Interviewer: A tryptophan on a strand, beside a helical stretch, marks this site on a stress responsive alpha-beta barrel domain-containing protein from Bacillota.

The target sequence is: MIKHIVAWNFKEEISQEENCNNAKKVKEELEGLKAKIKEIRTIEVIIEPLKSGSFDVVLVSEFDSVETLQAYQIHEEHLRVSSFVGSVLRNRKCIDYEI

The starting minibinder, 63 residues long, is: GSGMSNREIYEEMMRRLRERFKDKFPEEFFDNMVFDIDVEQMSRELLFELGERIYRFLKRNAQ

Computed backbone of the complex, before any changes:
């Protein structure tokens, strides 16, 4: 079992209201991949993390193996969503580990 | 050369795709597409498959 955690920040030039709306869309699009990409075991996007943390949007997901994680990343639906995420978020950090 | 990292190979693939499709997509589209993809841990074979999938995606969406 692979835990895939990704975190991002808002872009500095985007207003707070627009960032709020974009975060909701990011959550909708990423969580919606569960129905489209069979390799995803679980997926959740956190758009209001506690202010004590350093990131504005967090993805928490699980995959059966490195192979299914990689199949997810190259899936055409993920490519589409990745394009949107990159347009509205910055400073991507990723933590992958086996459980 | 043969010593290129996956990141370097991926960036060169994206540079070529950007040039090929530059009149079909805004410049920032290409930067955004690579944003959420982890390439460093891929096999070289998977990296080239990713390039082919990105090409197909761009071609399909360039109309």
């Amino acid at each position: 079992m692979i835990k895939h955690i990704v975190a991002w920040n808002f872009k500095e030039e985007i207003s707070q209201e627009e960032n709020c709306n974009n975060a909701k869309k990011v959550k909708e699009e990423l969580e919606g991949l569960k129905a489209k990409i069979k390799e995803i075991r679980t997926i959740e996007v956190i758009i209001e993390p506690l202010k004590s943390g350093s990131f504005d949007v967090v993805l928490v997901s699980e995959f059966d193996s490195v192979e299914t994680l990689q199949a997810y990343q190259i899936h055409e639906e993920h490519l589409r969503v990745s394009s949107f995420v990159g347009s509205v978020l910055r400073n991507r950090k990723c933590i992958d580990y086996e459980i | 050369g043969s010593g290129m990292s996956n990141r370097e190979i991926y960036e060169e693939m994206m540079r070529r795709l950007r040039e090929r499709f530059k009149d079909k997509f805004p410049e920032e589209f290409f930067d955004n597409m690579v944003f959420d993809i982890d390439v460093e841990q891929m096999s070289r074979e998977l990296l080239f498959e990713l390039g082919e999938r990105i090409y197909r995606f761009l071609k399909r969406n360039a109309q």

How do they meet?

Designer: All structures and outcomes here are computed predictions, not measurements. The binder's second helix lies near that tryptophan, W8, and target residues H78 to R92. A loop leads into its third helix, which covers target Q70 to R80. Positions we mention from 29 to 60 are the binder's, and all others are the target's. Each variant is made from, and compared with, the best design so far, the template.

Interviewer: In the second helix, N32 rests on target S83, G86 and S87, and M33 grazes S82 and S83. In the third, L46 meets Q70 and I74. Should N32R/M33L/L46E be avoided?

Designer: Yes, predicted binding drops. No reliable bound arrangement emerges, so contacts cannot tell us which substitution is responsible.

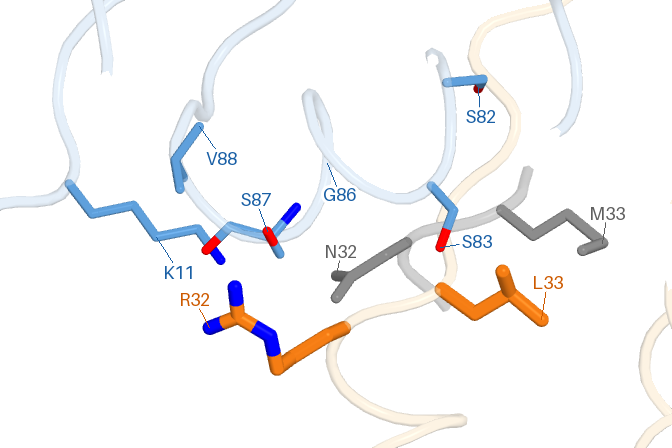
N32R and M33L overlaid on the template's pose near target S82, S83, G86 and S87, with old side chains gray, new ones orange and target residues blue. Dashes in these pictures mark polar contacts in a single prediction; the text counts only contacts that most of the models share.

Interviewer: Loop residue D38 sits near the similarly charged target D96, and third-helix L50 lies against I74. Is the effect of D38A/L50K positive, negative or null?

Designer: Strongly negative in the prediction, with no dependable placement. Any relief from charge repulsion may be outweighed by putting a charged lysine against nonpolar I74.

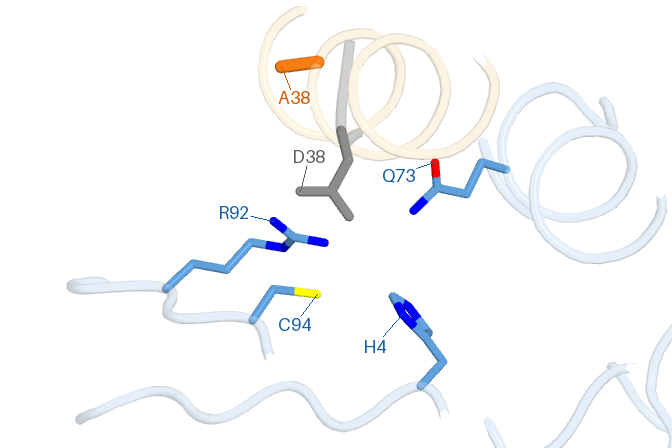
D38A overlaid on the template's pose near target H4, Q73, R92 and C94.

Interviewer: Second-helix F35 contacts target W8, V85, G86, R90 and R92, while third-helix I54 hardly reaches L79. I'm worried F35E/I54L might wreck binding. Should I be?

Designer: No, predicted binding improves, and this becomes the template. E35 keeps only R92, and L54 settles against L79. The binder shifts, bringing M33 onto L79 and adding backbone hydrogen bonds between N32 and S82 and between D36 and Q73. The new seating may more than repay the lost aromatic packing.

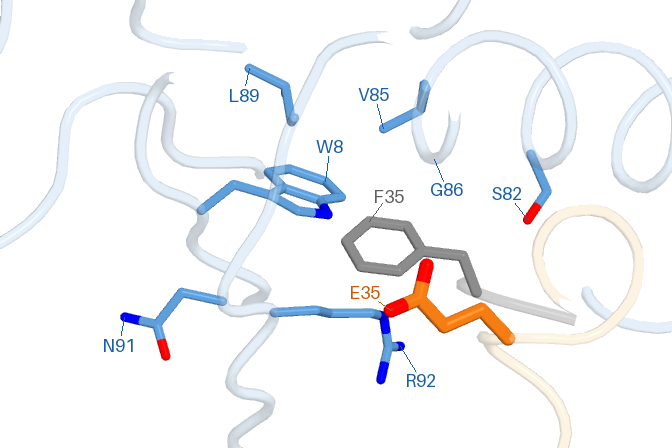
F35E among target W8, V85, G86 and R92.

Interviewer: N32 has that bond and touches target S83 and G86. Loop residue Q41 has a backbone hydrogen bond with Q70, and L46 meets Q70 and I74. Imagine a version differing only by N32D/Q41M/L46M. How would its affinity compare?

Designer: It is predicted to be lower. Those contacts survive, but D36 loses a hydrogen bond to Q73. Perhaps another negative charge near E35 and D36 unsettles that region.

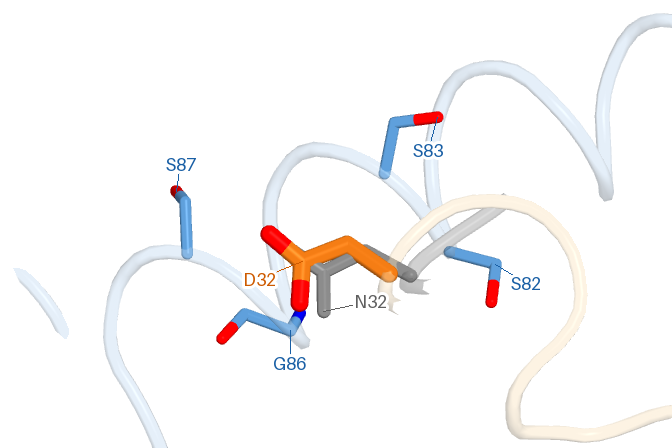
N32D beside target S82, S83, G86 and S87.

Interviewer: L50 and R53, in the third helix, both lean on target I74. Verdict on L50Q/R53G?

Designer: Highly detrimental to predicted binding, with no convincing complex. Glutamine is polar, while glycine removes a side chain and tends to loosen helices, so the cover over I74 probably suffers.

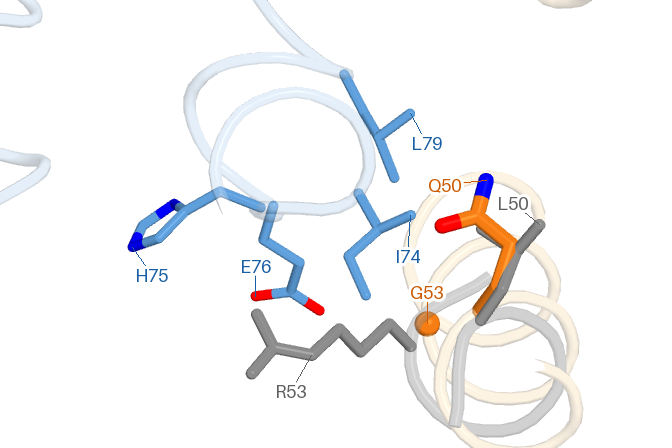
R53G and L50Q near target I74, H75, E76 and L79.

Interviewer: R53 touches target I74, and L54 touches L79. Could R53K/L54I weaken the interaction?

Designer: Yes, it is expected to. Both replacements keep their partners, but E35 leaves R92, and the backbone bonds of N32 with S82 and D36 with Q73 disappear. Those bonds arrived alongside L54, hinting that leucine helps seat the binder, though neither variant isolates it.

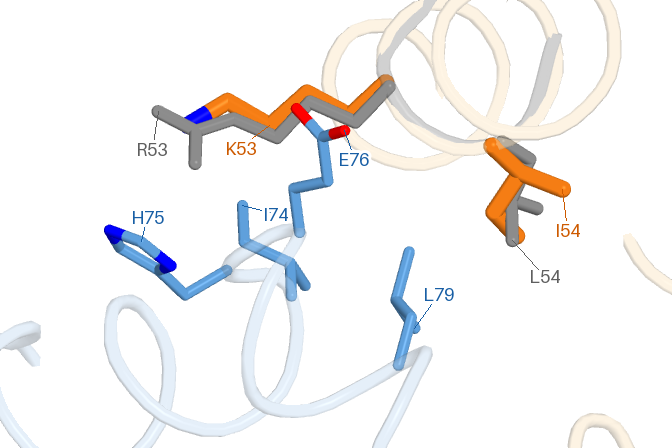
R53K and L54I near target I74, E76 and L79.

Interviewer: N32 contacts target S82, S83 and G86, loop residue I37 meets Q73, and L50 meets I74. Should N32R/I37E/L50I be avoided?

Designer: Yes, modelled binding falls sharply, and the binder's placement is uncertain. Extra bulk at 32, charge at 37 or altered branching at 50 could each contribute.

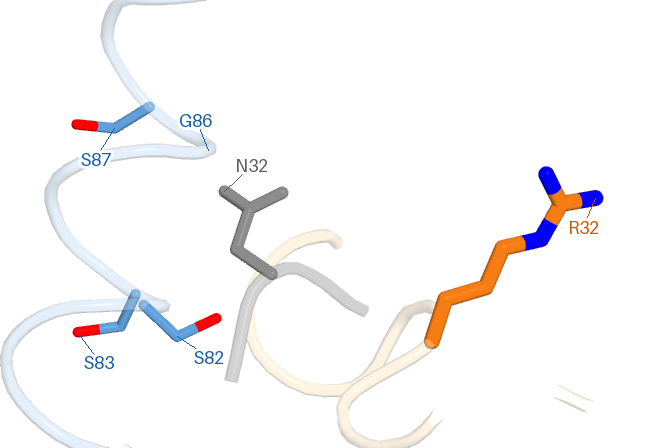
N32R overlaid on the template's pose beside target S82, S83, G86 and S87.

Interviewer: D36, ending the second helix, hydrogen-bonds to target Q73 and H78 and forms a salt bridge with R92. R53 rests on I74. Is D36Q/R53N positive, negative or null for affinity?

Designer: Positive, by prediction, and both substitutions enter the template. Q36 hydrogen-bonds to W8, lies against S82 and G86, and has a backbone bond with R92. N53 bonds to the backbone of I74 and touches E76. M33 gains S82 and S83 and I37 gains L79, although N32 loses its S82 bond, E35 slips from R92 and F57 from L79. Glutamine's longer reach and asparagine's shorter one may each place an amide where it can bond.

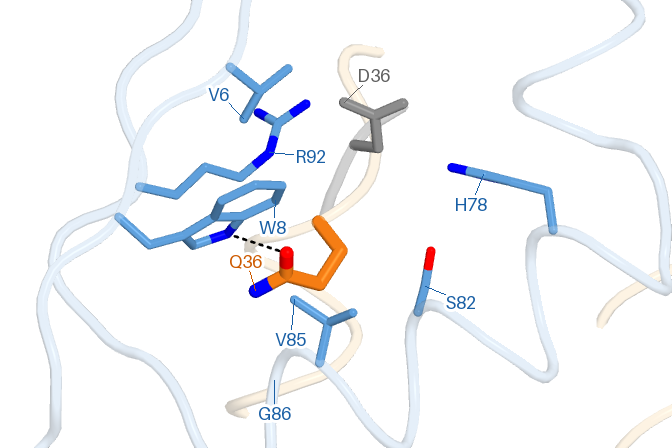
D36Q among target W8, H78, S82, G86 and R92.

Interviewer: Q36 now reaches target W8, and loop residue M42 touches I74. Should I worry about Q36W/M42L?

Designer: Yes, binding is predicted to worsen. W36 spreads over Q73, H78, L79, S82 and R92 but lacks glutamine's hydrogen bonds, while L42 touches Q70 and I74. The bulky ring may displace its neighbours, since N32 loses a bond to G86, M33 leaves S82 and I37 leaves L79.

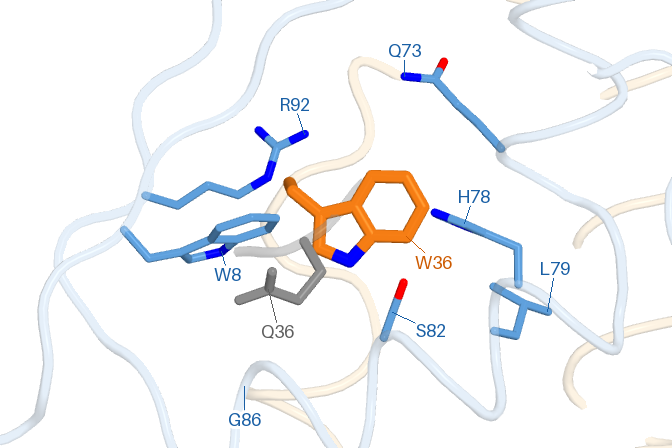
Q36W among target W8, Q73, H78, L79, S82 and R92.

Interviewer: In the third helix, L46 meets target Q70 and I74, and F57 meets R80. How would a version with just L46Y/F57Y compare?

Designer: Its computed affinity is roughly unchanged, so the template stays. Y46 hydrogen-bonds to E67 and touches A71 and I74. Y57 keeps R80, bonds to S83 and has a backbone bond with E76. The added bonds may merely replace ones made with water.

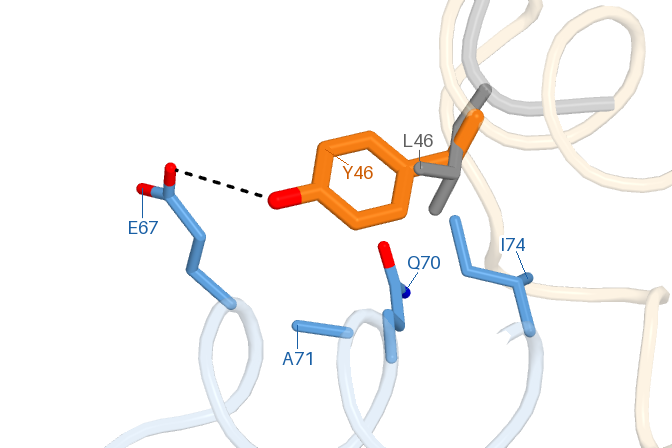
L46Y beside target E67, Q70, A71 and I74.

Interviewer: Third-helix E49 lies against target I74, while N53 bonds to that residue's backbone and touches E76. Verdict on E49W/N53R?

Designer: Detrimental, as modelled. W49 finds no lasting partner, and R53 touches I74 without the hydrogen bond. F57 regains L79, but that apparently cannot offset the losses around I74.

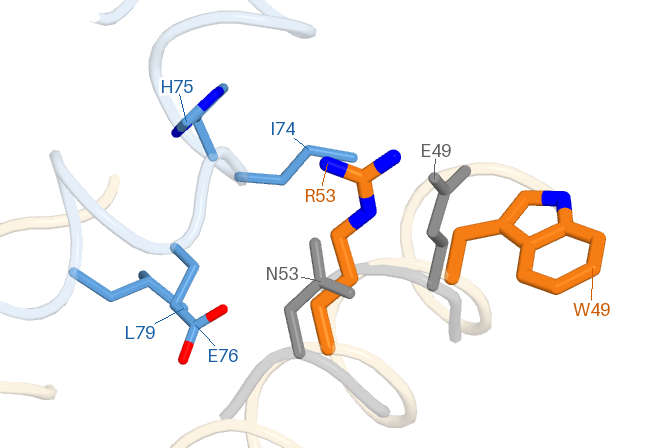
N53R and E49W near target I74, H75, E76 and L79.

Interviewer: Q41 has its backbone bond with target Q70, and L50 now spans I74 and L79. Could Q41N/L50V weaken the interaction?

Designer: Yes, the predicted loss is large. N41 keeps the bond, but V50 reaches only I74. Valine is probably too short to bridge the two nonpolar side chains.

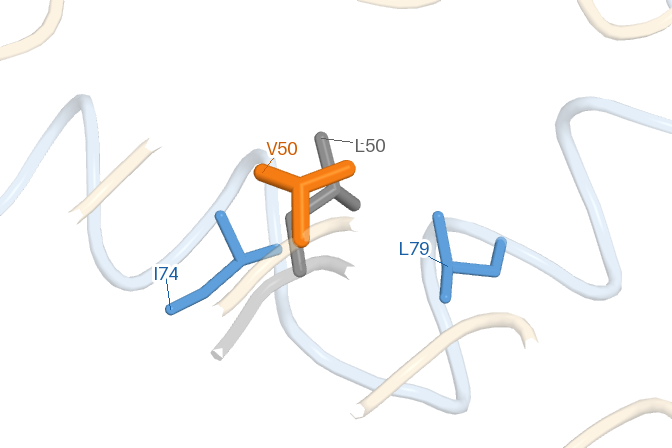
L50V beside target I74 and L79.

Interviewer: M42 touches target I74, which L50 covers along with L79. Should M42Q/L50Y be avoided?

Designer: Yes, expected binding drops steeply, leaving no trustworthy arrangement to inspect. Tyrosine may crowd the space leucine fills, while glutamine makes its surroundings more polar.

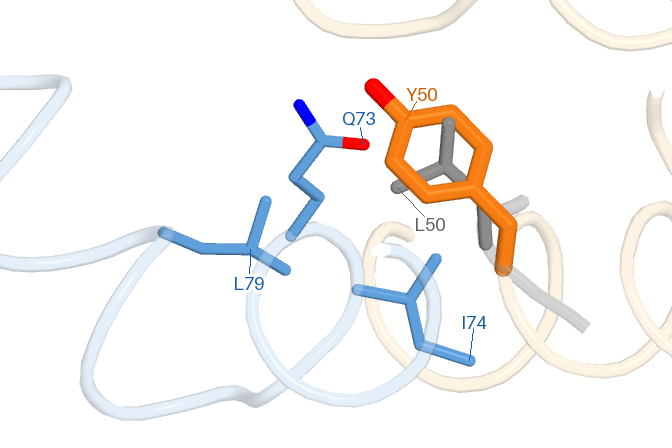
L50Y near target Q73, I74 and L79.

Interviewer: Second-helix F30 has no consistent target contact, and E49 rests on I74. Is F30Y/E49K positive, negative or null?

Designer: Essentially null in the prediction, so neither is kept. Y30 still has no regular partner, K49 still touches I74, and F57 picks up S83. Tolerating a charge reversal suggests that position 49 contributes through its side chain's carbon portion.

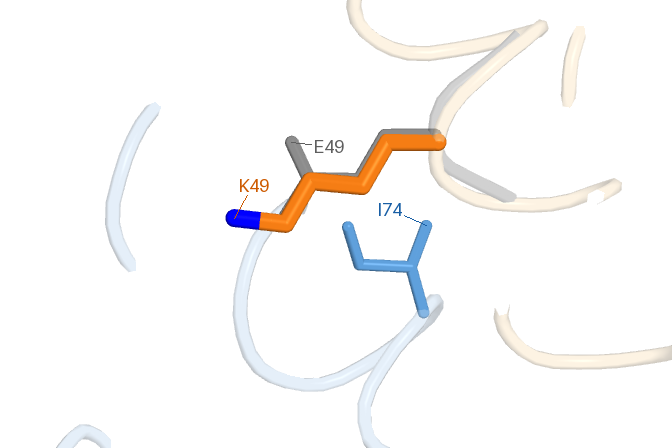
E49K beside target I74.

Interviewer: In the second helix, F29 sits against target S83, and E35 only brushes R92. Might F29A/E35D wreck binding?

Designer: It is predicted to worsen it. A29 no longer holds S83, and D35 still only brushes R92. N32 gains S87 but loses its G86 bond, and M33 leaves S82. The phenylalanine may help brace this helix against the target.

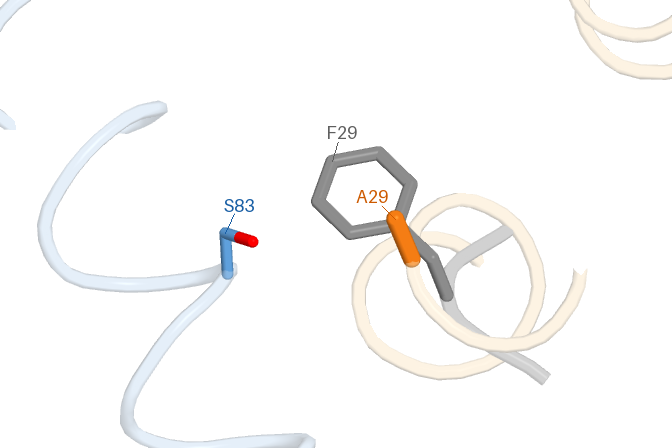
F29A beside target S83.

Interviewer: N32 lies on target G86 and bonds to its backbone, while F57 meets R80. Imagine changing only N32H/F57L. How would affinity compare?

Designer: It is computed to be far lower. Yet H32 keeps the G86 interactions, touches S87 and bonds to K11, while L57 meets both L79 and R80. The contacts do not explain this loss.

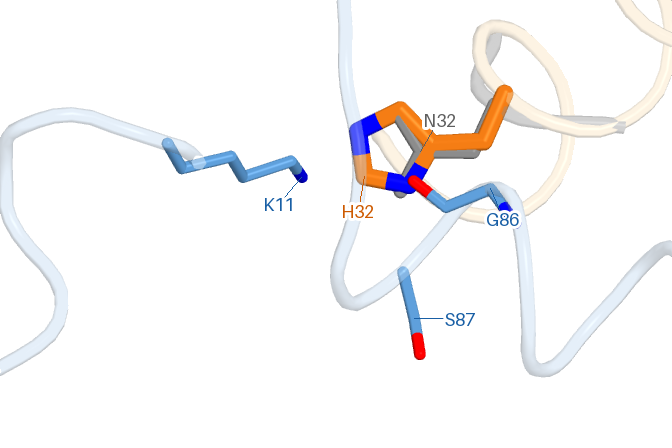
N32H near target K11, G86 and S87.

Interviewer: Second-helix V34 and third-helix E52 have no lasting target partners, and L46 touches Q70 and I74. Verdict on V34I/L46I/E52R?

Designer: Beneficial to predicted binding, so all three join the template. I46 touches only I74, M42 gains Q70, and neither I34 nor R52 steadily engages the target. Subtler packing or better support within the binder might explain it, but no single substitution can take the credit.

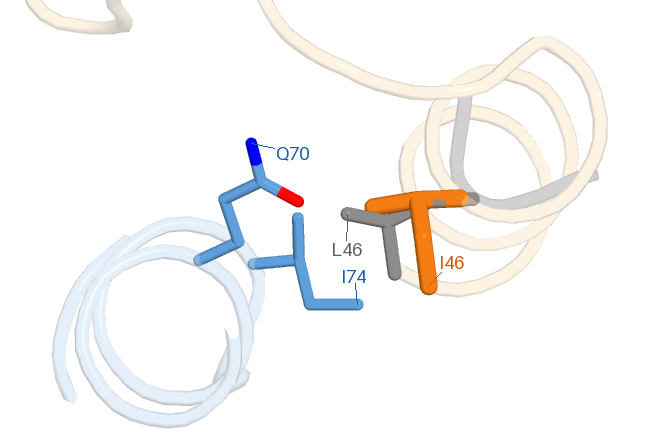
L46I beside target Q70 and I74.

Interviewer: E35 skims target N91 and R92, I37 rests on L79, and N53 bonds to the I74 backbone and touches E76. Could E35Q/I37E/N53W weaken the interaction?

Designer: Yes, severely, according to the prediction, and no clear binding mode remains. Glutamate would put charge beside nonpolar L79, and tryptophan probably cannot reproduce asparagine's compact hydrogen bond.

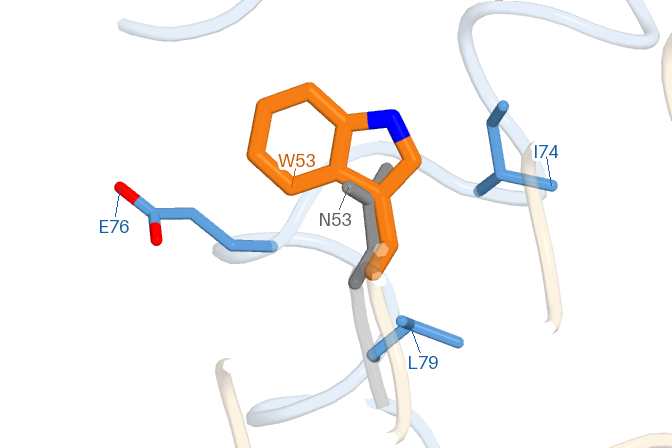
N53W near target I74, E76 and L79.

Interviewer: Along the third helix, I46 touches target I74, L50 spans I74 and L79, and R60 forms a salt bridge with E76. Should I46L/L50I/R60N be avoided?

Designer: Yes, predicted binding is much weaker. L46 touches Q70 instead of I74, I50 misses L79, and N60 loses the salt bridge. Isoleucine, like valine, branches close to the backbone, which may suit position 50 poorly, though all three losses could matter.

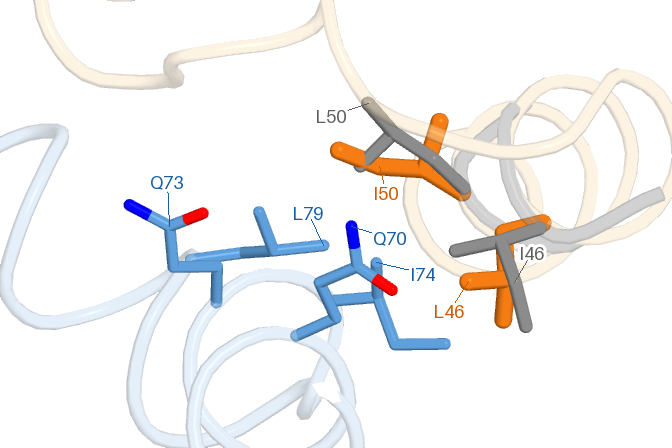
L50I and I46L near target Q70, Q73, I74 and L79.

Interviewer: Which design comes out best overall?

Designer: The one carrying V34I/F35E/D36Q/L46I/E52R/R53N/I54L. It is predicted to bind far better than the starting design, and its interface is modelled with confidence.

Its sequence is: GSGMSNREIYEEMMRRLRERFKDKFPEEFFDNMIEQIDVEQMSREILFELGRNLYRFLKRNAQ

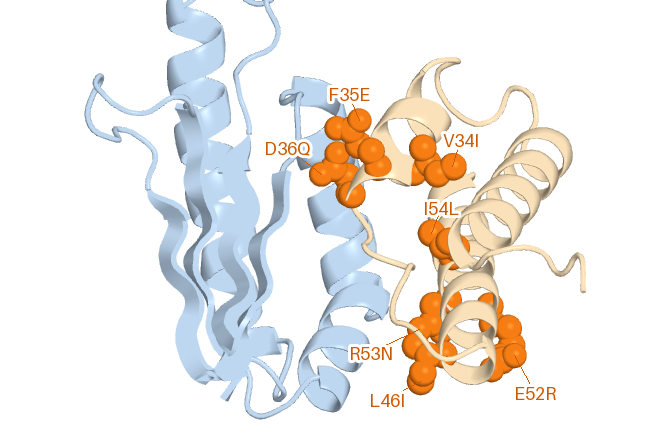
The whole final complex, with the target pale blue, the binder pale orange and side chains that differ from the start as orange spheres.

Interviewer: So what does this target want from a binder?

Designer: The predictions favor a fitted, largely nonpolar cover over target I74 and L79. Binder L50 bridges them, with M42, I46 and E49 around I74, and M33, I37, L54 and F57 around L79. They also favor amides of suitable length, with Q36 bonding to target W8 and N53 to the I74 backbone. At the edges, F29 rests on target S83, compact N32 sits on G86, and R56 and R60 pair with the negative charge of E76.

Above all, they argue against replacing L50, since every variant doing so fares far worse, although each carries other substitutions too. With the same caveat, they disfavor bulk or charge at 32, glutamate at 37, and tryptophan at 36 or 53. Extra contacts alone are no assurance of better predicted binding, so the favored design preserves its packing on I74 and L79 and the hydrogen bonds around it.